A histidine on a surface loop, with a proline beside it at the start of a helix, marks this site on a protein-tyrosine-phosphatase from an unclassified Streptomyces. A second loop nearby offers lysine, glutamine and more proline. The binder is a nanobody, numbered sequentially along its chain. No design here has been made or tested; structures and binding effects are all predictions.

Target: MSEPRHVLVVCMGNYCRSPLAALLISATSDGAIEAKSAGLRDWHVGEAAHPLMVTTAADLGYDLTRHRGAELTPELIEWADALVAVDDETARALAERAPGRPVHVLAGGVADPYKQPPQAFIDAAHQIERAAREYSTSGLADRP

Starting nanobody: EVQLVESGGGLVQAGGSLRLSCVASGITDGLDFAAWYRQPPGNERDWVATIEKDDTMYADSVKGRFTVSRDNAKNTLYLQMNSLEPEDTATYYCWDVLRNIWGQGTLVTVSS

Folding the sequences together gives this model.
């Protein structure tokens, strides 16, 4: 059995978007991908994911309750075979921290639901679910 | 067992004020992630306001008129409703987002 491909998904706080994206990429990869997530900031280190995202994930059939926030580190970047950002702003910041590494933008960018109405979390979660399935099953993880 | 009970609804004339309460029983760590929704007669349940730790958010239709707050020592969520309009007539529900539990609702009727 080959080792799974390592994918690191990054958003600003590792609180709303990247936790769900990593869970779904792993879950839909049939063992081919091990995905982790991290934040550009330390705002939510050690915290569970945002309760609206946890509730929304559960409605989609996924258990996000084990997530704990993590800050991006050089060790995580080195661990990753592929880097994924949740939006263009995150991709630009990630490129500065990992020069020369390609960064894939999930779904062409997922709007930040943080401090938005509850519908924004539902919309983001559905967008992430579709994009994660495409990413994990279509060979996008193997391309720059 | 966690339960939410809303109170404070009633009949009020347009321009009036009401304060709704939502008391949580069976919790020990407060209402850090909670919301108010309302269901006008014959309509779907609409979002009104959210409180997330120290941050508050409001639907456009109630901004400047409604204020959400909480008292974690009493495990109580409040909705202060000012300058009430007939369109604010609805059953108001509180939601503990973290625990995904809803109250049974309290009716507010605003007469012209």
């Amino acid at each position: 059995m080959s080792e799974p491909r390592h994918v690191l998904v990054v958003c600003m706080g590792n609180y709303c978007r990247s936790p769900l994206a990593a869970l779904l990429i792993s879950a839909t990869s049939d063992g081919a991908i091990e995905a982790k997530s991290a934040g550009l900031r330390d705002w939510h280190v050690g915290e569970a994911a945002h309760p609206l995202m946890v509730t929304t994930a559960a409605d989609l059939g996924y258990d996000l309750t084990r997530h704990r926030g993590a800050e991006l580190t050089p060790e995580l970047i080195e661990w990753a075979d592929a880097l994924v950002a949740v939006d263009d702003e995150t991709a630009r910041a990630l490129a500065e921290r990992a020069p020369g590494r390609p960064v894939h933008v999930l779904a062409g960018g997922v709007a930040d639901p943080y401090k938005q109405p509850p519908q924004a979390f539902i919309d983001a979660a559905h967008q992430i679910e579709r994009a994660a399935r495409e990413y994990s099953t279509s060979g996008l993880a193997d391309r720059p | 067992e966690v339960q939410l009970v809303e109170s404070g609804g009633g009949l009020v004339q347009a321009g009036g004020s009401l304060r709704l309460s939502c008391v949580a029983s069976g919790i020990t760590d407060g209402l850090d992630f909670a919301a108010w929704y309302r269901q006008p007669p014959g309509n779907e349940r609409d979002w009104v306001a959210t409180i997330e730790k120290d941050d508050t958010m409001y639907a456009d239709s109630v901004k400047g008129r409604f204020t959400v707050s909480r008292d974690n020592a009493k495990n109580t969520l409040y909705l202060q409703m000012n300058s009430l309009e007939p369109e604010d007539t609805a059953t108001y529900y509180c939601w503990d987002v973290l625990r995904n539990i809803w109250g049974q609702g309290t009716l507010v009727t605003v007469s012209s």

Initially, binder Phe33 in CDR1 rests on target His50 and Pro51, and framework Trp47 on target Pro117 and Pro118. CDR2 reaches both loops, while CDR3 lies along the helix. Each step alters the best design so far and is compared with it.

## Step 1: Position 95

Problem: Is the binder predicted to bind better with Trp95 to Phe?

Solution: No, far worse. In CDR3, tryptophan packs against Leu52 and Thr55 of the target helix. Phenylalanine keeps no steady contact, probably because its smaller ring falls short.

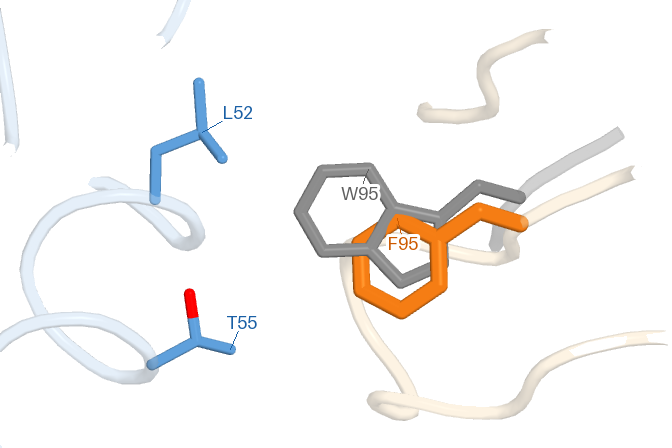
Trp95 to Phe near target Leu52 and Thr55, with the old side chain gray, the new one orange and target residues blue. Throughout, dashed lines are the polar contacts of just the one model drawn; only those that persist from model to model count as bonds in the text.

## Step 2: Position 57

Problem: If we change Met57 to Phe, does the modelled hold on the target differ?

Solution: Yes, it weakens. This CDR2 methionine lies against target Lys115 and Gln116, whereas phenylalanine reaches only Lys115. A rigid ring may follow the loop poorly.

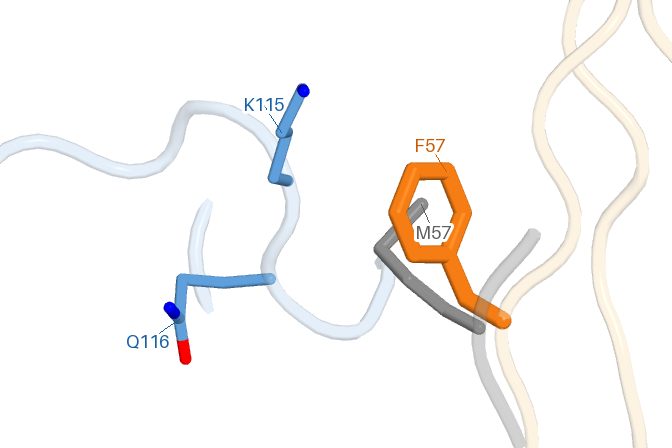
Met57 to Phe near target Lys115 and Gln116.

## Step 3: Position 57 again

Problem: What do you think: does Met57 to Leu leave the target more firmly bound in the prediction?

Solution: Yes, more firmly. Leucine keeps both target Lys115 and Gln116, so the contacts alone do not explain the gain; a less flexible chain may cost less to order. Leu57 is carried forward.

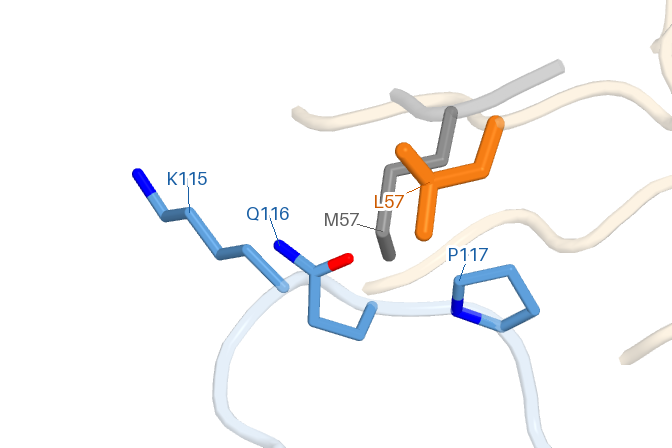
Met57 to Leu near target Lys115, Gln116 and Pro117.

## Step 4: Positions 33, 52 and 100

Problem: Would Phe33 to Ile, Glu52 to Asp and Asn100 to His be expected to bind better or worse?

Solution: Far worse. Ile33 only grazes target His50 and Pro51, and Asp52 keeps the hydrogen bond to His50 but not the packing. His100 trades target Thr55 for a hydrogen bond to Asp59. The binder shifts, breaking its Asp55 salt bridge to target Lys115, and blame cannot be assigned to one substitution.

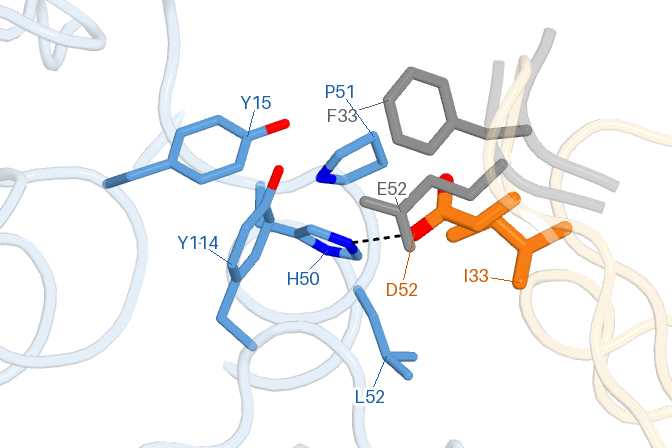
Phe33 to Ile and Glu52 to Asp near target His50, Pro51 and Leu52.

## Step 5: Positions 53, 57 and 98

Problem: Does predicted binding improve with Lys53 to Arg, Leu57 to Phe and Leu98 to Ala?

Solution: No, it worsens. Arg53 makes a salt bridge to target Glu47, and Ala98 still meets target Pro51. Phe57 again misses target Gln116, making it a plausible culprit given step 2.

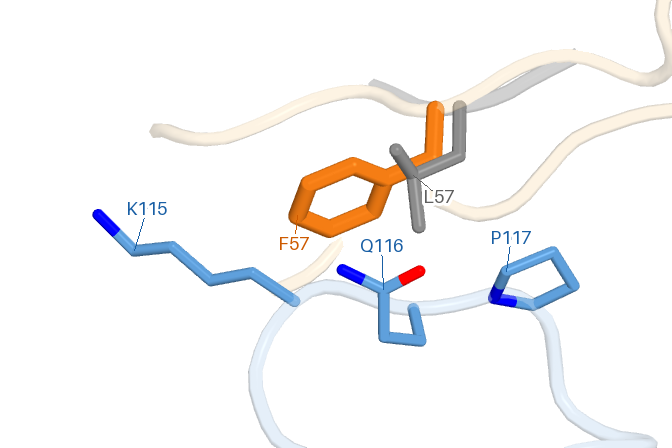
Leu57 to Phe near target Lys115, Gln116 and Pro117.

## Step 6: Positions 50, 57 and 98

Problem: If we swap Thr50 to Ser, Leu57 to Glu and Leu98 to Val, does the computed hold change?

Solution: Yes, it weakens greatly. Ser50 still skims target Pro118, and Val98 keeps target Pro51. Glu57 touches target Lys115 without forming a salt bridge and loses Gln116, while binder Trp95 leaves target Thr55. An opposite charge nearby does not guarantee pairing.

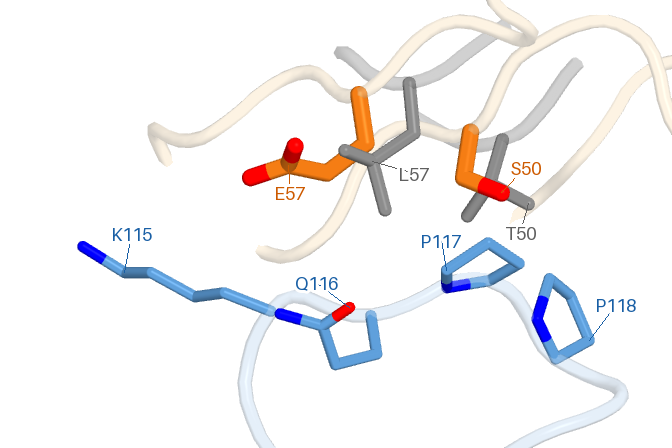
Leu57 to Glu and Thr50 to Ser near target Lys115, Gln116 and Pro118.

## Step 7: Position 100

Problem: Would you expect Asn100 to Gly to leave the target more firmly bound?

Solution: No, less firmly, by prediction. This CDR3 asparagine rests on target Thr55. Glycine has no side chain to offer and may also loosen the loop.

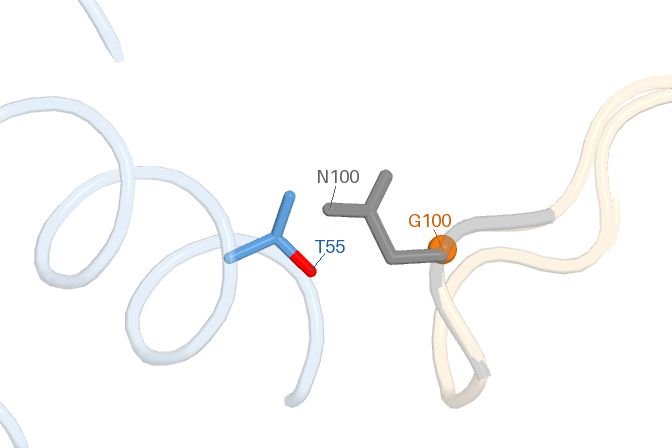
Asn100 to Gly near target Thr55.

## Step 8: Position 98

Problem: Would Leu98 to Thr bind better or worse in the model?

Solution: Neither; about the same. Leucine packs against target Pro51 and threonine merely brushes it, suggesting that this contact contributes little. Leu98 stays.

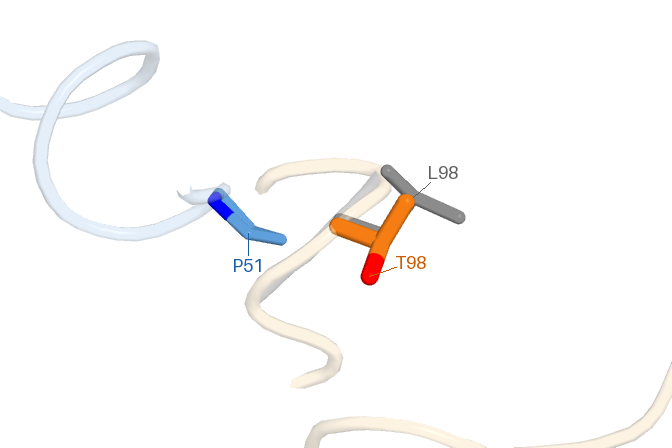
Leu98 to Thr near target Pro51.

## Step 9: Positions 32, 33 and 98

Problem: Is binding predicted to be better with Asp32 to Glu, Phe33 to Trp and Leu98 to Thr?

Solution: Yes, better, and all three are kept. Position 32 makes no steady contact either way, and Thr98 touches only lightly. Trp33 lays a broader ring on target His50 and Pro51, a plausible but unisolated cause. Binder Trp95 gains target Pro118 and Asn100 hydrogen-bonds to target Asp59, although Glu52 loses its bond to target His50.

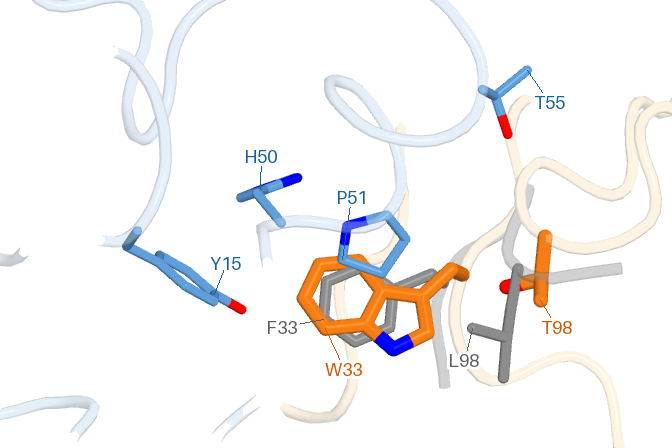
Phe33 to Trp and Leu98 to Thr near target His50, Pro51 and Thr55.

## Step 10: Positions 55, 98 and 100

Problem: If we introduce Asp55 to Glu, Thr98 to Leu and Asn100 to Leu, does the predicted hold differ?

Solution: Yes, it is far weaker. Glu55 preserves the salt bridge to target Lys115, and Leu98 packs against target Pro51. But Leu100 cannot hydrogen-bond to target Asp59, and binder Val97 loses its backbone bond to target Thr55. These polar losses may be responsible.

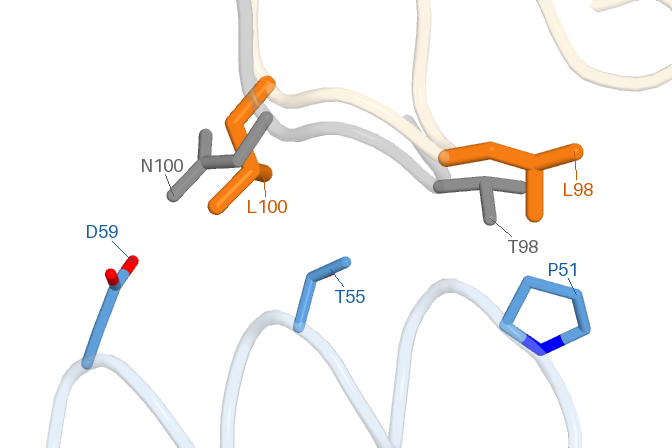
Asn100 to Leu and Thr98 to Leu near target Pro51, Thr55 and Asp59.

## Step 11: Positions 55, 95 and 98

Problem: What is your guess: do Asp55 to Ala, Trp95 to Ile and Thr98 to Tyr make modelled binding firmer?

Solution: No, far less firm. The variant cannot be placed reliably, so its contacts are unknown. It gives up the charge facing target Lys115 and the ring against target Leu52 and Pro118; either could matter.

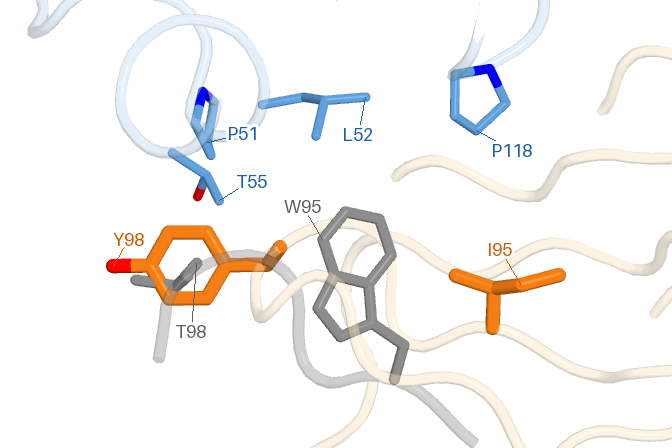
Thr98 to Tyr and Trp95 to Ile near target Pro51, Leu52, Thr55 and Pro118.

## Step 12: Positions 52, 55 and 98

Problem: Would Glu52 to Gln, Asp55 to Ser and Thr98 to Phe be predicted to bind better or worse?

Solution: Far worse. Gln52 only grazes target His50, Ser55 loses the salt bridge to target Lys115, and Phe98 finds no steady partner. Removing acids near that lysine may hurt, though CDR3 also lets go of target Pro118 and Asp59.

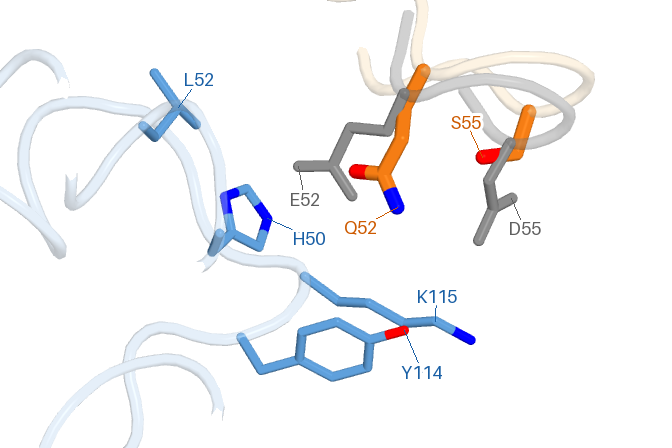
Glu52 to Gln and Asp55 to Ser near target His50 and Lys115.

## Step 13: Position 52

Problem: Does computed binding improve with Glu52 to Asp alone?

Solution: No, it worsens. Glutamate lightly touches target His50, Leu52 and Lys115; aspartate holds none steadily. Binder Leu57 slips from target Lys115 toward Pro117, and CDR3 again loses target Pro118 and Asp59. The charge is unchanged, so reach appears to matter.

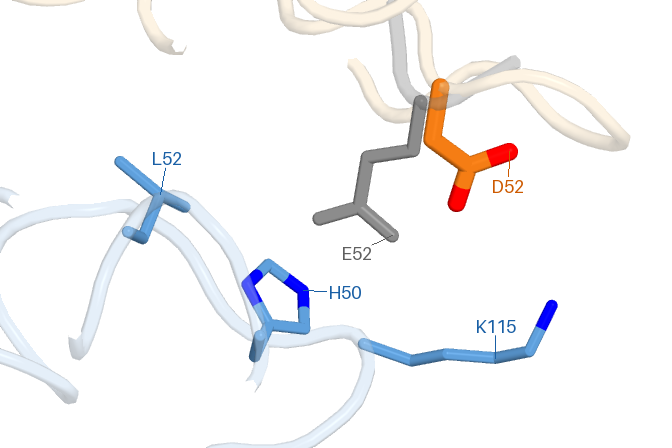
Glu52 to Asp near target His50, Leu52 and Lys115.

## Step 14: Positions 29, 97 and 98

Problem: If we swap Asp29 to Ser, Val97 to Ile and Thr98 to Lys, does the modelled hold change?

Solution: Yes, it strengthens, and all three are kept. Position 29 remains without steady contact. Ile97 keeps valine's packing on target Pro51 and Leu52 and its backbone bond to Thr55, while Lys98 now rests on Pro51. Extra hydrocarbon against the helix may help, but no substitution is isolated.

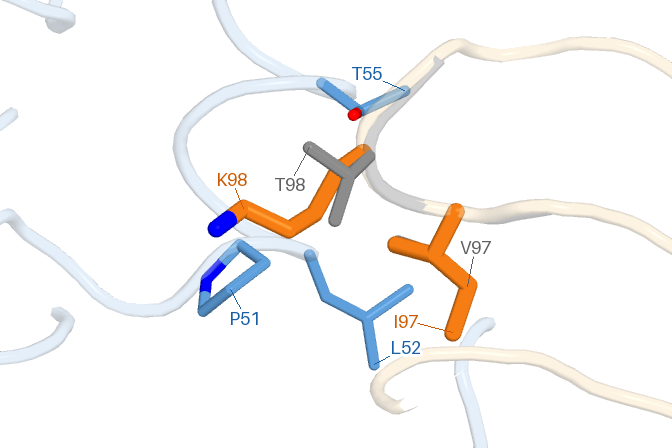
Val97 to Ile and Thr98 to Lys near target Pro51, Leu52 and Thr55.

## Step 15: Positions 55, 97 and 100

Problem: Do you suppose Asp55 to Thr, Ile97 to Val and Asn100 to Gly make predicted binding firmer?

Solution: No, far less firm. Val97 keeps the same partners, but neutral Thr55 on the binder cannot form a salt bridge to target Lys115. Gly100 abandons target Thr55 and Asp59, echoing step 7.

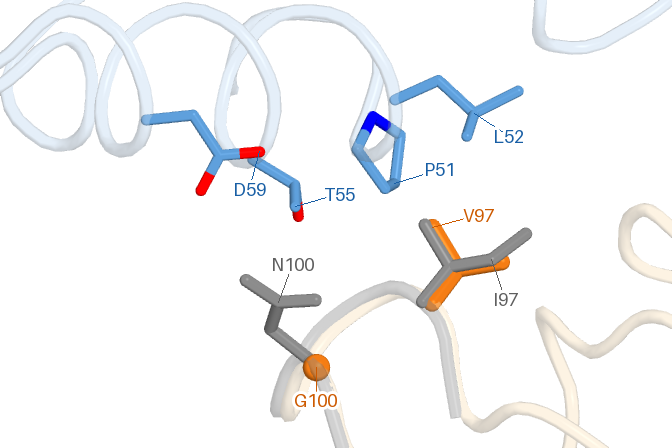
Ile97 to Val and Asn100 to Gly near target Pro51, Leu52, Thr55 and Asp59.

## Step 16: Position 95 again

Problem: Would Trp95 to Tyr be expected to bind better or worse?

Solution: Far worse. Tryptophan now spans target Leu52 and Pro118, while tyrosine only brushes target Thr55. As with phenylalanine, a single ring seems too small.

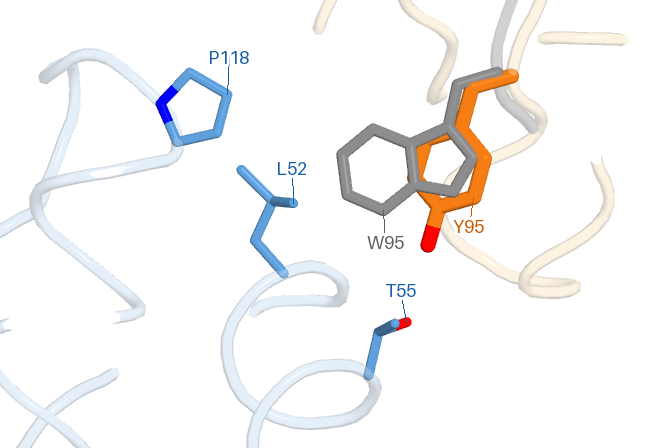
Trp95 to Tyr near target Leu52, Thr55 and Pro118.

## Step 17: Positions 33, 52 and 97

Problem: Is predicted binding better with Trp33 to Leu, Glu52 to Asn and Ile97 to Trp?

Solution: No, far worse, and no dependable binding position emerges. Both binder side chains facing target His50 shrink, and Trp97 may crowd the target helix, but these explanations are conjecture.

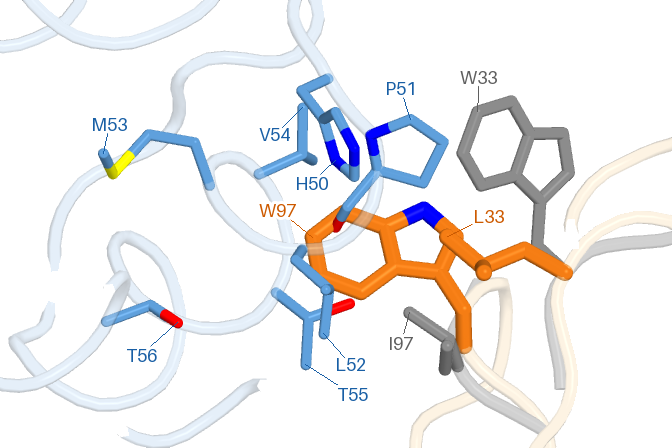
Ile97 to Trp and Trp33 to Leu, laid onto the earlier design's pose, near target His50, Pro51, Leu52 and Thr55.

## Step 18: Positions 50, 97 and 100

Problem: If we change Thr50 to Asp, Ile97 to Ser and Asn100 to Tyr, does the computed hold differ?

Solution: Yes, it is far weaker, and the placement is again uncertain. Asp50 could put a charge beside nonpolar target Pro118, Ser97 removes hydrocarbon that covered target Pro51 and Leu52, and Tyr100 replaces the partner of target Asp59. Their effects cannot be separated.

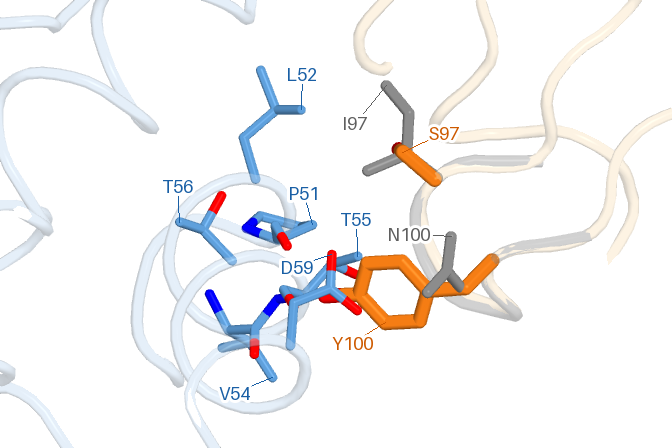
Asn100 to Tyr and Ile97 to Ser, laid onto the earlier design's pose, near target Pro51, Leu52, Thr55 and Asp59.

## The design and its site

The best design overall comes from step 14 and carries Ser29, Glu32, Trp33, Leu57, Ile97 and Lys98. It is predicted to bind far better than the start, with a confidently modelled interface.

Final nanobody: EVQLVESGGGLVQAGGSLRLSCVASGITSGLEWAAWYRQPPGNERDWVATIEKDDTLYADSVKGRFTVSRDNAKNTLYLQMNSLEPEDTATYYCWDIKRNIWGQGTLVTVSS

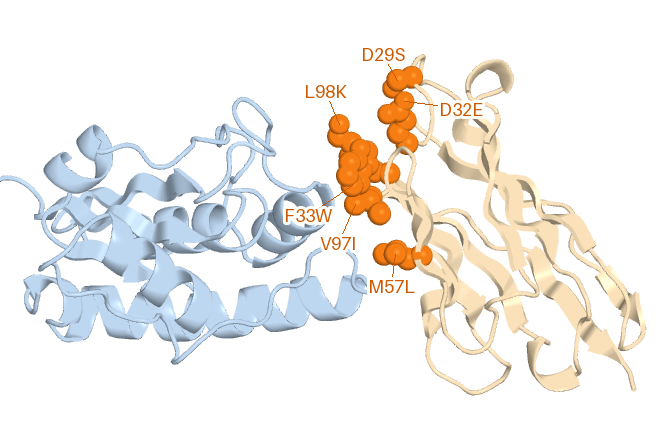
The final complex, with the target pale blue, the binder pale orange and side chains that differ from the start as orange spheres.

The predictions favor broad rings against this target's nonpolar patches: binder Trp95 on target Leu52 and Pro118, Trp33 on His50 and Pro51, and Trp47, never varied, on Pro117 and Pro118. Aliphatic side chains suit binder position 57, against target Lys115 and Gln116, and position 97, against target Pro51 and Leu52. Position 98 appears more tolerant.

Among polar residues, they favor binder Glu52 reaching target His50, Asn100 meeting target Thr55 and Asp59, and Asp55 pairing with target Lys115, though Asp55 is never changed alone. The clearest things to avoid are a smaller ring at 95, phenylalanine at 57, a shorter acid at 52 and glycine at 100.